# An antibody Fv against peroxisomal membrane associated protein 20

The target is peroxisomal membrane associated protein 20 from the fungal group Leotiomyceta; the sequence used may cover just one domain.

Target sequence: MTLRRKMLTMIPISRPTYFAARRILSAHETSFRERFHKSSATMVKVGDTIPNVELFEGAPDKKVDIGKELSSGKGLIVTIPAAYSPHCTASHIPGYIANPKLKDAGKVFVVSINDPFVMKAWSEQLDPEYKSGIRYLGDVHGELIKALDLEFDSKAIFGVNRSKRAAIRVQDGKVESFEVEPDNVGVSVTAAEKILA

Starting Fv: VH: QVHLVQSGAEVKEPGSSVTVSCKASGGSFSILQTSWVRQAPGQGLEWMGGIIPSSGAATSAQRFQGRVTFTADESTTTVYMDLSSLRSDDTAVYYCAREKLVPMKRLPLGYLFTIGSWGQGTLVTVSS VL: EIVMTQSPATLSLSSGERATLSCRASRSVLTLLAWYQQKPGQAPRLLIYDASTLETGFSARFAGSGSGTEFTLTISSLQSEDSAIYYCQQNLYSPSYTFGQGTKVEIK

A model of the two together, with the target as the first chain:
Amino acid sequence: MTLRRKMLTMIPISRPTYFAARRILSAHETSFRERFHKSSATMVKVGDTIPNVELFEGAPDKKVDIGKELSSGKGLIVTIPAAYSPHCTASHIPGYIANPKLKDAGKVFVVSINDPFVMKAWSEQLDPEYKSGIRYLGDVHGELIKALDLEFDSKAIFGVNRSKRAAIRVQDGKVESFEVEPDNVGVSVTAAEKILA
Amino acid sequence: QVHLVQSGAEVKEPGSSVTVSCKASGGSFSILQTSWVRQAPGQGLEWMGGIIPSSGAATSAQRFQGRVTFTADESTTTVYMDLSSLRSDDTAVYYCAREKLVPMKRLPLGYLFTIGSWGQGTLVTVSS
Amino acid sequence: EIVMTQSPATLSLSSGERATLSCRASRSVLTLLAWYQQKPGQAPRLLIYDASTLETGFSARFAGSGSGTEFTLTISSLQSEDSAIYYCQQNLYSPSYTFGQGTKVEIK
């Protein structure tokens, strides 16, 4: 029999319990907590404080506490699966760089589970002289990504786990809203035109 | 060199379903998206959706949501499109097309996806 | 949703003339625009990607230009084999890639 691969939601639900456990529109209904139990005890939800996690900016000795940076005022965290990957490089982040409403987003950080050398090489080419004002940070140990429950199994492509593609709006250190790509890697709900609208 | 061969033409009645197959040879199958694009007689190209075989991640254009399903079989390097609840305005040639990675001019080591290779097309006629 | 609008709908020219086809996006698509050529009874063929990069197997008579919202395909010296419908397509925003409605180029 020919095995066809179907679209796989994260829920490997047996049919009887599909129950209700509709996770649906959960992209806009962050209070929808159908998950039974998770190994990660922390989940991002509206009103949560951005954790104090040190990330790396361009070099191993250049550390940035993202919770401190976002403790006051408006901000945006854009998480991506990998520097140099095609969607990140061709469309997703260039869309933010080119969007005239970027200036209204406050402090904008692009975060990836990459070492700071890869992040620097990639970001300098994408955003010469960093004219957009975006700051590019490596979450070398995956600490922020795990704290936000944004890690996914990407070993087949990247050899290690990576971040889901997401955008998190922040006000005075607290999560104001967020979007996570339903397929982890595509560019739809996190596109600049939607996030900066 | 990538080659996409589609299943043959079909004549269907309103309300029925159709499955169109697209067998790929050459190039990478698992990690590249296969898109489906249709063209009604005398009309332009309409993107319907696509699937990445390795993950099973599939998307569809909004107007087809609920009626179209994309699946992939890695063992036969074949992608399938299932379209249900057929109507006469679904009469069209259905193309599969595989994306490819091409280099960006302005970024060394940068790549982008574009639709590269197309199947020969499958005419689906829905009788009225 | 991004709308791609092509003009003119039909371009009738003599052999050897210069053809200019326009494609306008309702929002910026950066340079993520492709052109396809489709001859009668055939599948479309990728002609230009990334706004201006010519696919292998096409004559240098074809040139693409533009960025943002305005794009142009030029055929510098129209040949009989260039009679076809030409489509532009944006591929900035997955999953919803969209095509223009097409420009028919014909030799009179």
């Amino acid at each position: 029999m020919t095995l066809r691969r179907k679209m796989l939601t994260m829920i490997p639900i047996s049919r009887p319990t599909y129950f209700a456990a509709r996770r649906i529109l959960s992209a806009h209904e962050t209070s929808f907590r159908e998950r039974f139990h998770k190994s990660s005890a922390t989940m991002v939800k509206v009103g949560d404080t951005i954790p104090n996690v040190e990330l790396f900016e361009g070099a191993p000795d250049k550390k940035v506490d993202i919770g401190k940076e976002l403790s006051s005022g408006k901000g945006l965290i854009v998480t991506i699966p990998a520097a140099y990957s095609p969607h990140c490089t061709a469309s997703h982040i260039p869309g933010y760089i080119a969007n005239p409403k970027l200036k209204d987003a406050g402090k904008v950080f692009v975060v990836s589970i990459n070492d700071p050398f890869v992040m620097k090489a990639w970001s300098e080419q994408l955003d010469p002289e960093y004219k957009s004002g975006i700051r590019y940070l490596g979450d070398v140990h995956g600490e922020l990504i795990k704290a936000l429950d944004l890690e996914f199994d990407s070993k087949a492509i990247f050899g290690v786990n990576r971040s889901k593609r997401a955008a998190i709006r922040v006000q005075d250190g607290k999560v104001e809203s967020f979007e996570v790509e339903p397929d982890n890697v595509g560019v739809s709900v996190t596109a600049a035109e939607k996030i900066l609208a | 060199q990538v080659h996409l061969v589609q299943s043959g033409a079909e004549v269907k009645e309103p309300g029925s379903s159709v499955t169109v197959s697209c067998k790929a040879s050459g190039g990478s199958f698992s990690i590249l998206q296969t898109s489906w694009v249709r063209q009604a007689p005398g009309q332009g190209l309409e993107w319907m959706g696509g699937i990445i075989p390795s993950s099973g991640a599939a998307t569809s254009a909004q107007r087809f949501q609920g009626r179209v399903t994309f699946t992939a079989d890695e063992s036969t390097t074949t992608v399938y499109m299932d379209l249900s609840s057929l109507r006469s305005d679904d009469t069209a040639v259905y193309y599969c097309a595989r994306e490819k990675l091409v280099p960006m001019k302005r970024l060394p080591l940068g790549y982008l996806f574009t639709i590269g290779s197309w199947g020969q097309g499958t005419l689906v006629t829905v009788s009225s | 949703e991004i709308v791609m609008t092509q003009s003119p709908a039909t371009l009738s020219l003599s052999s050897g003339e210069r053809a200019t086809l326009s494609c306008r996006a309702s929002r910026s698509v950066l340079t993520l625009l492709a052109w396809y050529q489709q001859k009668p009874g055939q599948a479309p063929r990728l002609l230009i990607y990334d706004a201006s990069t010519l696919e292998t197997g096409f004559s240098a008579r074809f040139a693409g230009s533009g960025s943002g919202t305005e794009f142009t395909l030029t055929i510098s010296s129209l040949q009989s084999e260039d009679s076809a419908i030409y489509y532009c397509q944006q591929n900035l925003y997955s999953p919803s890639y969209t095509f223009g409605q097409g420009t028919k180029v014909e030799i009179k």

The site centers on a largely helical stretch from P86 to P94, flanked by Q125, a loop containing V187, and nearby A191 and E193. Binder residues carry H: for the heavy chain or L: for the light chain, while target residues have no prefix. Numbering is sequential along each chain and follows no antibody scheme.

All structures and binding effects described here are computed predictions, not measurements. Each variant is compared with the parent, meaning the best design up to that point.

## The heavy-chain loops and the P94 patch

We begin with H:S54->W and H:F113->V together. In CDR-H2, H:S54 has no steady target contact, while H:F113 in CDR-H3 rests on P86 and H87. The variant shows improved predicted binding and becomes the parent. The pose shifts: H:W54 lies against S154, A156 and I157, H:V113 keeps the phenylalanine's partners, L:P95 reaches D183, and L:R27 loses its salt bridge to E193. Either added nonpolar contact or a better fit beside P86 could be responsible.

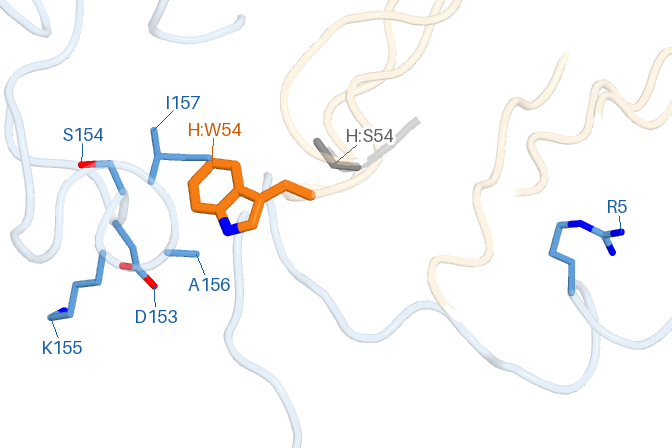
H:S54->W is shown near target S154, A156 and I157, with the old side chain gray, the new one orange and target residues blue. Dashes in these pictures mark polar contacts in a single prediction; a bond that most other predictions lack is treated as absent in the text.

L:L30->D alters a CDR-L1 leucine that sits against P94. The predicted binding verdict is strongly unfavorable. No reliable pose emerges, so there are no new contacts to inspect. The position may need a closely fitting nonpolar side chain, and a short, charged aspartate is a poor partner for a proline ring.

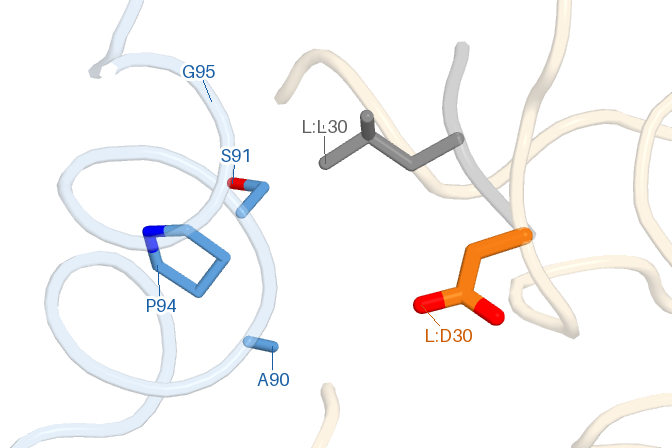
L:L30->D is shown with target A90, S91, P94 and G95.

The next variant pairs H:W54->S with L:L30->M, replacing the tryptophan on S154, A156 and I157 and the leucine on P94. As modeled, the pair appears to leave binding essentially unaffected, and the parent stays. In a shifted pose, H:S54 only grazes A156, while L:M30 spreads over S91, P94 and G95. Flexible, nonpolar methionine plausibly stands in for leucine, although opposing effects of the substitutions could be cancelling.

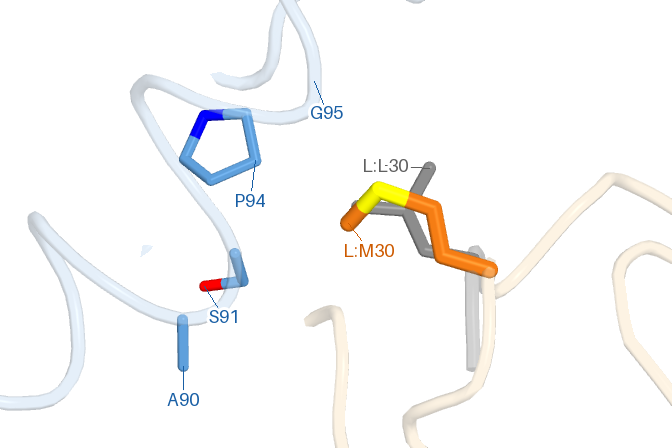
L:L30->M is shown with target A90, S91, P94 and G95.

## CDR-L3 and the V187 loop

L:S94->G removes a serine that hydrogen-bonds to the V187 backbone through both its own backbone and its side chain. Relative to the parent, it is predicted to strongly disfavor complex formation. Glycine merely brushes H87 and V187, and the pose moves. L:R27 and L:Y93 engage E193, but L:P95 leaves D183. The serine's hydrogen bonds probably hold this loop in register.

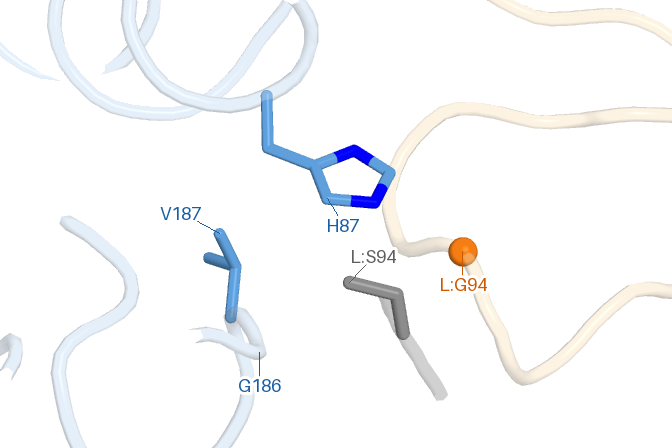
L:S94->G is shown with target H87, G186 and V187.

H:W54->F comes with L:P95->R; in the parent, the tryptophan covers S154, A156 and I157, and the proline touches D183. This variant shows greatly reduced predicted binding. H:F54 retains A156 and I157, and L:R95 forms a salt bridge with D183. The shifted pose also brings H:A57 to D183 and L:Y93 to V187, but separates L:L30 from P94 and breaks the L:S94 hydrogen bonds. Those losses may outweigh the salt bridge, though neither substitution can be blamed alone.

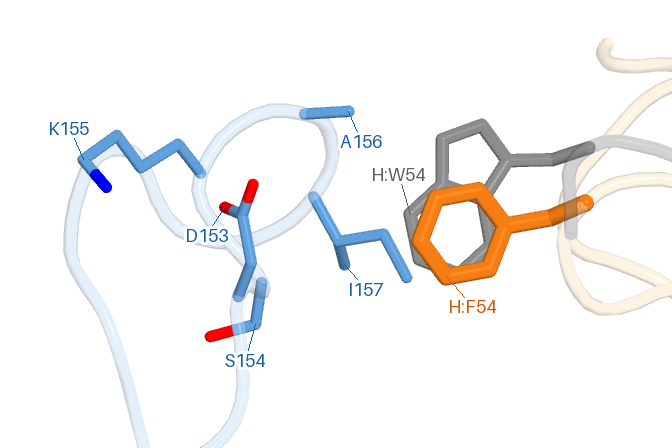
H:W54->F is shown with target S154, A156 and I157.

## The middle of the site

H:G110->L adds a side chain at a CDR-H3 position with no consistent target contact. Here the predicted verdict is favorable, and the substitution is carried forward. With a shift in pose, the leucine settles against Y84 and T89. It likely fills vacant space and buries nonpolar surface on the tyrosine ring and threonine methyl group.

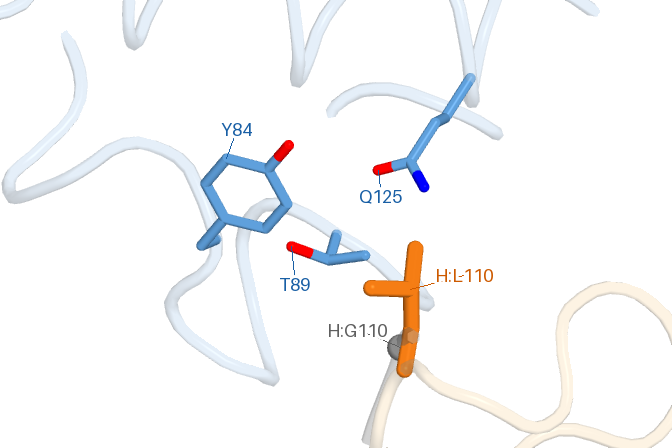
H:G110->L is shown with target Y84, T89 and Q125.

L:S94->N returns to the serine bonded to the V187 backbone. In the model, it appears to impair binding severely, and the complex cannot be placed with confidence. Asparagine can form hydrogen bonds, but it is larger and positions its polar atoms differently. Together with the glycine result, this suggests a need for serine's particular size and geometry.

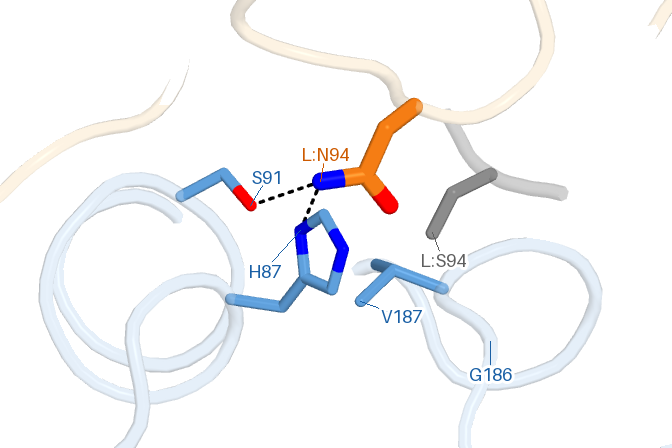
L:S94->N is shown with target H87, S91, G186 and V187.

L:L30->I exchanges the leucine on P94 for its isomer. Compared with the parent, this seems to strongly disfavor the predicted complex. Again there is no dependable pose, so contacts cannot explain the result. Isoleucine branches next to the backbone, unlike leucine and methionine, so shape may matter here as much as hydrophobicity.

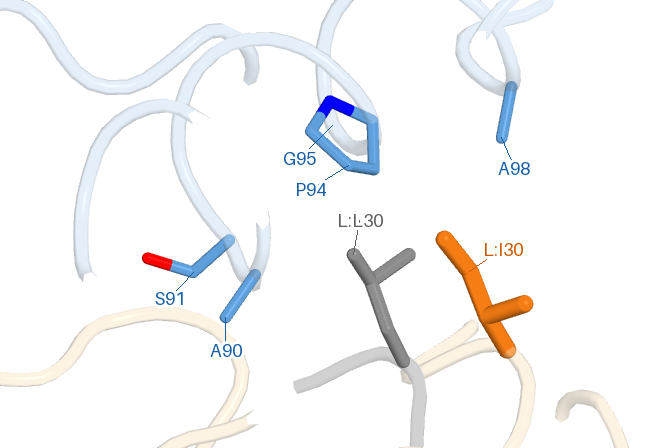
L:L30->I is shown with target S91, P94, G95 and A98.

H:L110->N replaces the leucine on Y84 and T89 with a polar residue of similar size. The variant shows much weaker predicted binding. Asparagine keeps those neighbors and even adds a hydrogen bond to Q125. Stripping water from its amide in a nonpolar setting probably costs more than that bond repays.

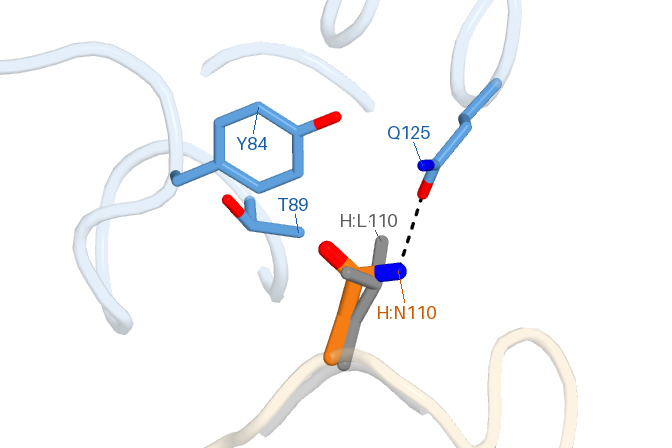
H:L110->N is shown with target Y84, T89 and Q125.

H:L112->T changes a CDR-H3 leucine that only skims P86 and A90. The computed verdict is strongly unfavorable, with no credible pose. Such light contacts do not account for so large an effect. The leucine may instead support the conformation of CDR-H3.

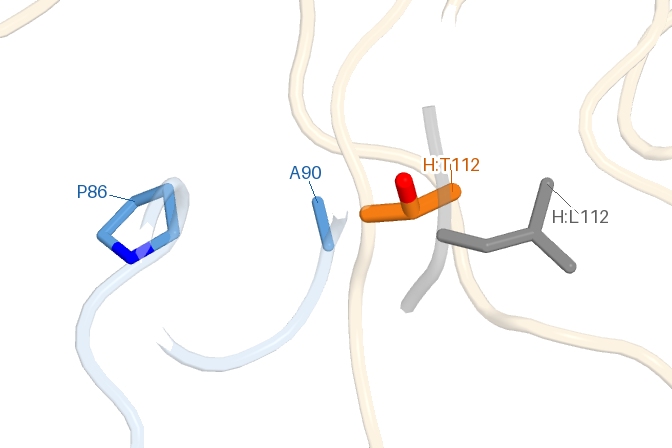
H:L112->T is shown with target P86 and A90.

## Around S91 and the edges of the site

L:L92->F enlarges a CDR-L3 residue that makes only glancing contact with S91 and V187. It is modeled to enhance binding greatly, and this variant becomes the parent. L:F92 presses against S91 and G95 and gains a backbone hydrogen bond to S91. Because G95 has no side chain, it likely leaves a shallow space that a flat ring can cover well.

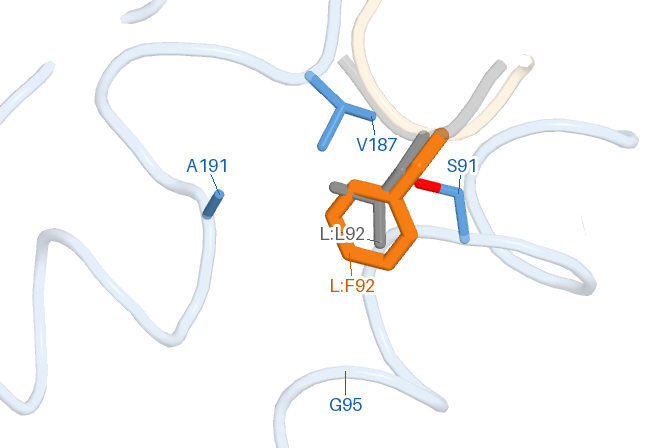
L:L92->F is shown with target S91, G95, V187 and A191.

H:I31->M concerns a CDR-H1 isoleucine lying against I157. Relative to the parent, it is predicted to leave complex formation about the same, and it is not kept. The pose shifts, but methionine still meets I157. Either nonpolar side chain seems adequate for this contact.

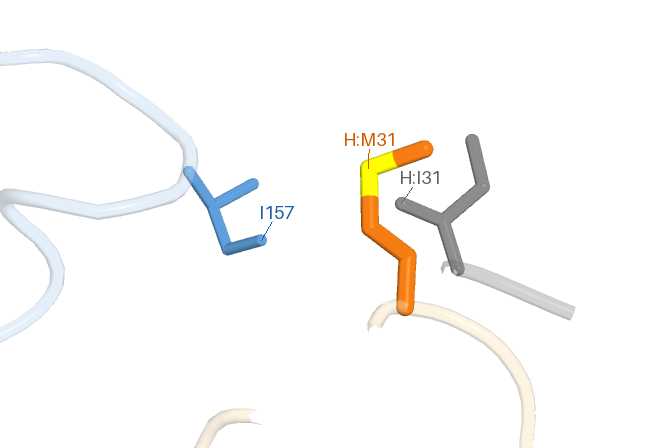
H:I31->M is shown with target I157.

L:F92->R replaces the ring on S91 and G95. The variant shows reduced predicted binding. Arginine keeps the backbone hydrogen bond to S91 and forms a salt bridge with E193, while L:L30 picks up G95. The ring's packing is lost, however, and was probably worth more than the new charge pair.

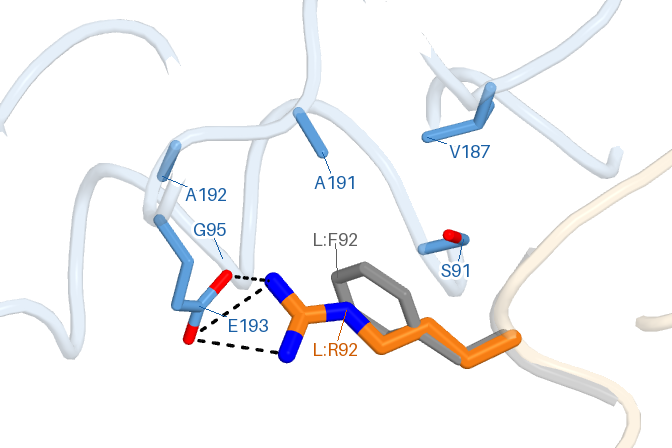
L:F92->R is shown with target S91, G95 and E193.

H:L107->G and L:L32->F are tested together; the first leucine contacts Q125, and the second A90 and S91. For this pair, the predicted verdict is strongly unfavorable, and no trustworthy pose is found. Glycine could remove packing and loosen CDR-H3, or phenylalanine could crowd the helix. This variant cannot distinguish the two.

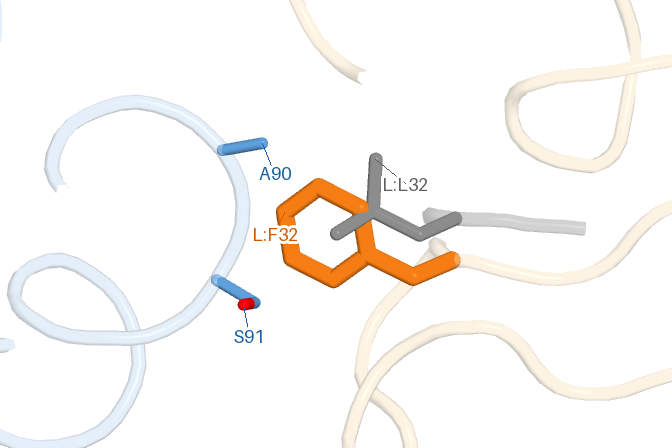
L:L32->F is shown with target A90 and S91.

H:W54->S is now made alone, removing a tryptophan that at this stage touches A156 and I157. It appears to leave modeled binding largely unaffected, so the parent keeps H:W54. The pose shifts, and serine hardly reaches either residue. The tryptophan therefore seems dispensable here. That hints that H:F113->V drove the first variant's gain, although it is never tested alone and the background has since changed.

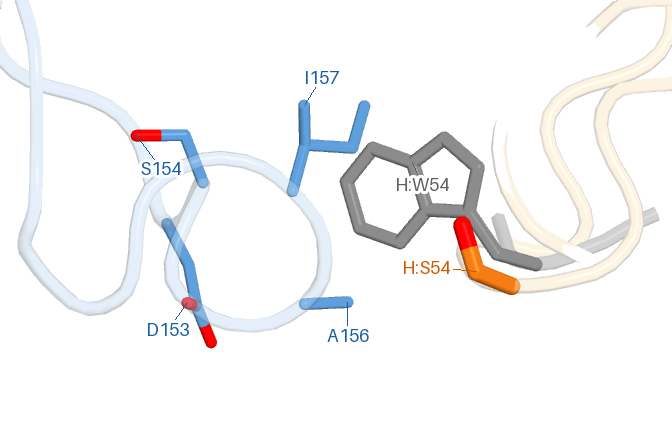
H:W54->S is shown with target S154, A156 and I157.

L:Y93->Q replaces the CDR-L3 tyrosine resting on A191. Against the parent, the prediction is that it strongly disfavors complex formation. Glutamine contacts S188 instead of A191. A flexible, polar side chain probably cannot reproduce the ring's cover over the small alanine.

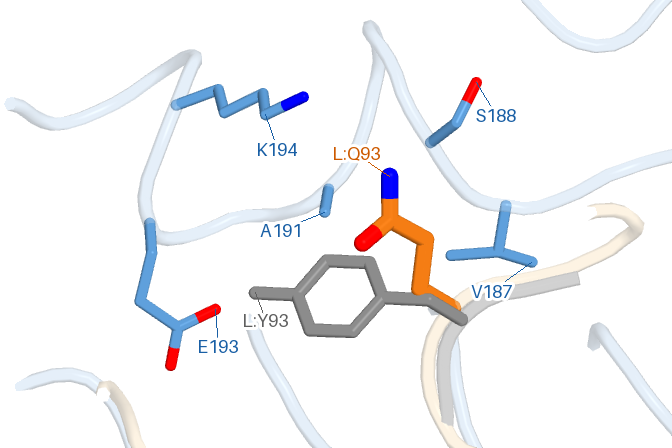
L:Y93->Q is shown with target V187, S188, A191 and E193.

L:P95->N changes the proline that touches D183. The variant shows reduced predicted binding. In a shifted pose, asparagine hydrogen-bonds to E181 and S188 and lies against S188, while L:S94 gains contact with H87. Proline's rigidity may help shape CDR-L3, which would also fit the earlier result with arginine here.

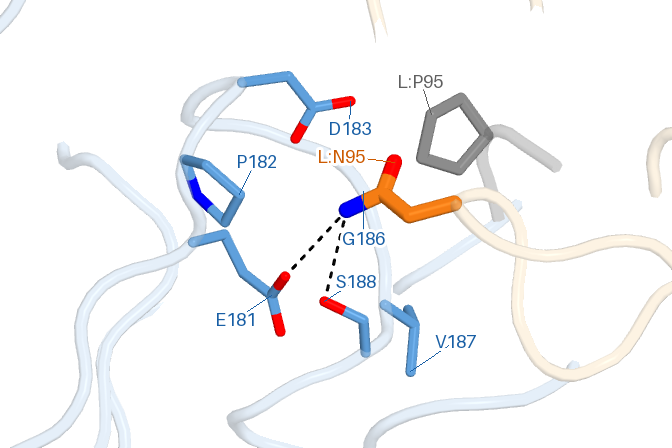
L:P95->N is shown with target E181, D183 and S188.

## The assembled interface

The best design overall carries H:S54->W, H:G110->L, H:F113->V and L:L92->F. Its predicted binding is far better than that of the starting Fv, and its interface is modeled with confidence.

Final Fv: VH: QVHLVQSGAEVKEPGSSVTVSCKASGGSFSILQTSWVRQAPGQGLEWMGGIIPWSGAATSAQRFQGRVTFTADESTTTVYMDLSSLRSDDTAVYYCAREKLVPMKRLPLLYLVTIGSWGQGTLVTVSS VL: EIVMTQSPATLSLSSGERATLSCRASRSVLTLLAWYQQKPGQAPRLLIYDASTLETGFSARFAGSGSGTEFTLTISSLQSEDSAIYYCQQNFYSPSYTFGQGTKVEIK

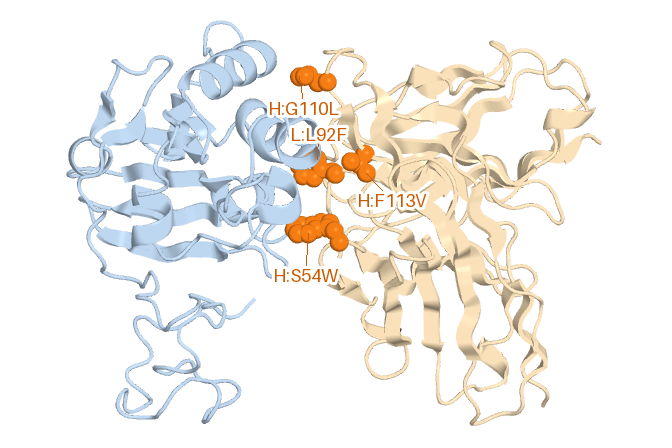
The final complex is shown with the target pale blue, the binder pale orange and side chains that differ from the start as orange spheres.

## What this target wants from a binder

The predictions favor well-fitted nonpolar side chains along the surface from Y84 to G95. The clearest cases are phenylalanine at L:92 over S91 and G95, and leucine at H:110 against Y84 and T89. Leucine suits L:30 on P94, with methionine apparently tolerated, and H:L112 is worth keeping despite its slight contact. H:V113, H:L107 and L:L32 also line the interface but are changed only in pairs, while H:L101 on P86 and H:M104 on A90 remain untested.

On the V187 side, the models favor the existing CDR-L3 arrangement: an aromatic ring at L:93 over A191, serine at L:94 bonded to the V187 backbone, and proline at L:95 beside D183. H:31 and H:54, near I157, appear more permissive.

The predictions argue against aspartate or isoleucine at L:30, against replacing L:S94, and against trading nonpolar packing for polar contacts. Variants that gain salt bridges to D183 or E193, or hydrogen bonds to Q125, E181 or S188, all have weaker predicted binding than their parents.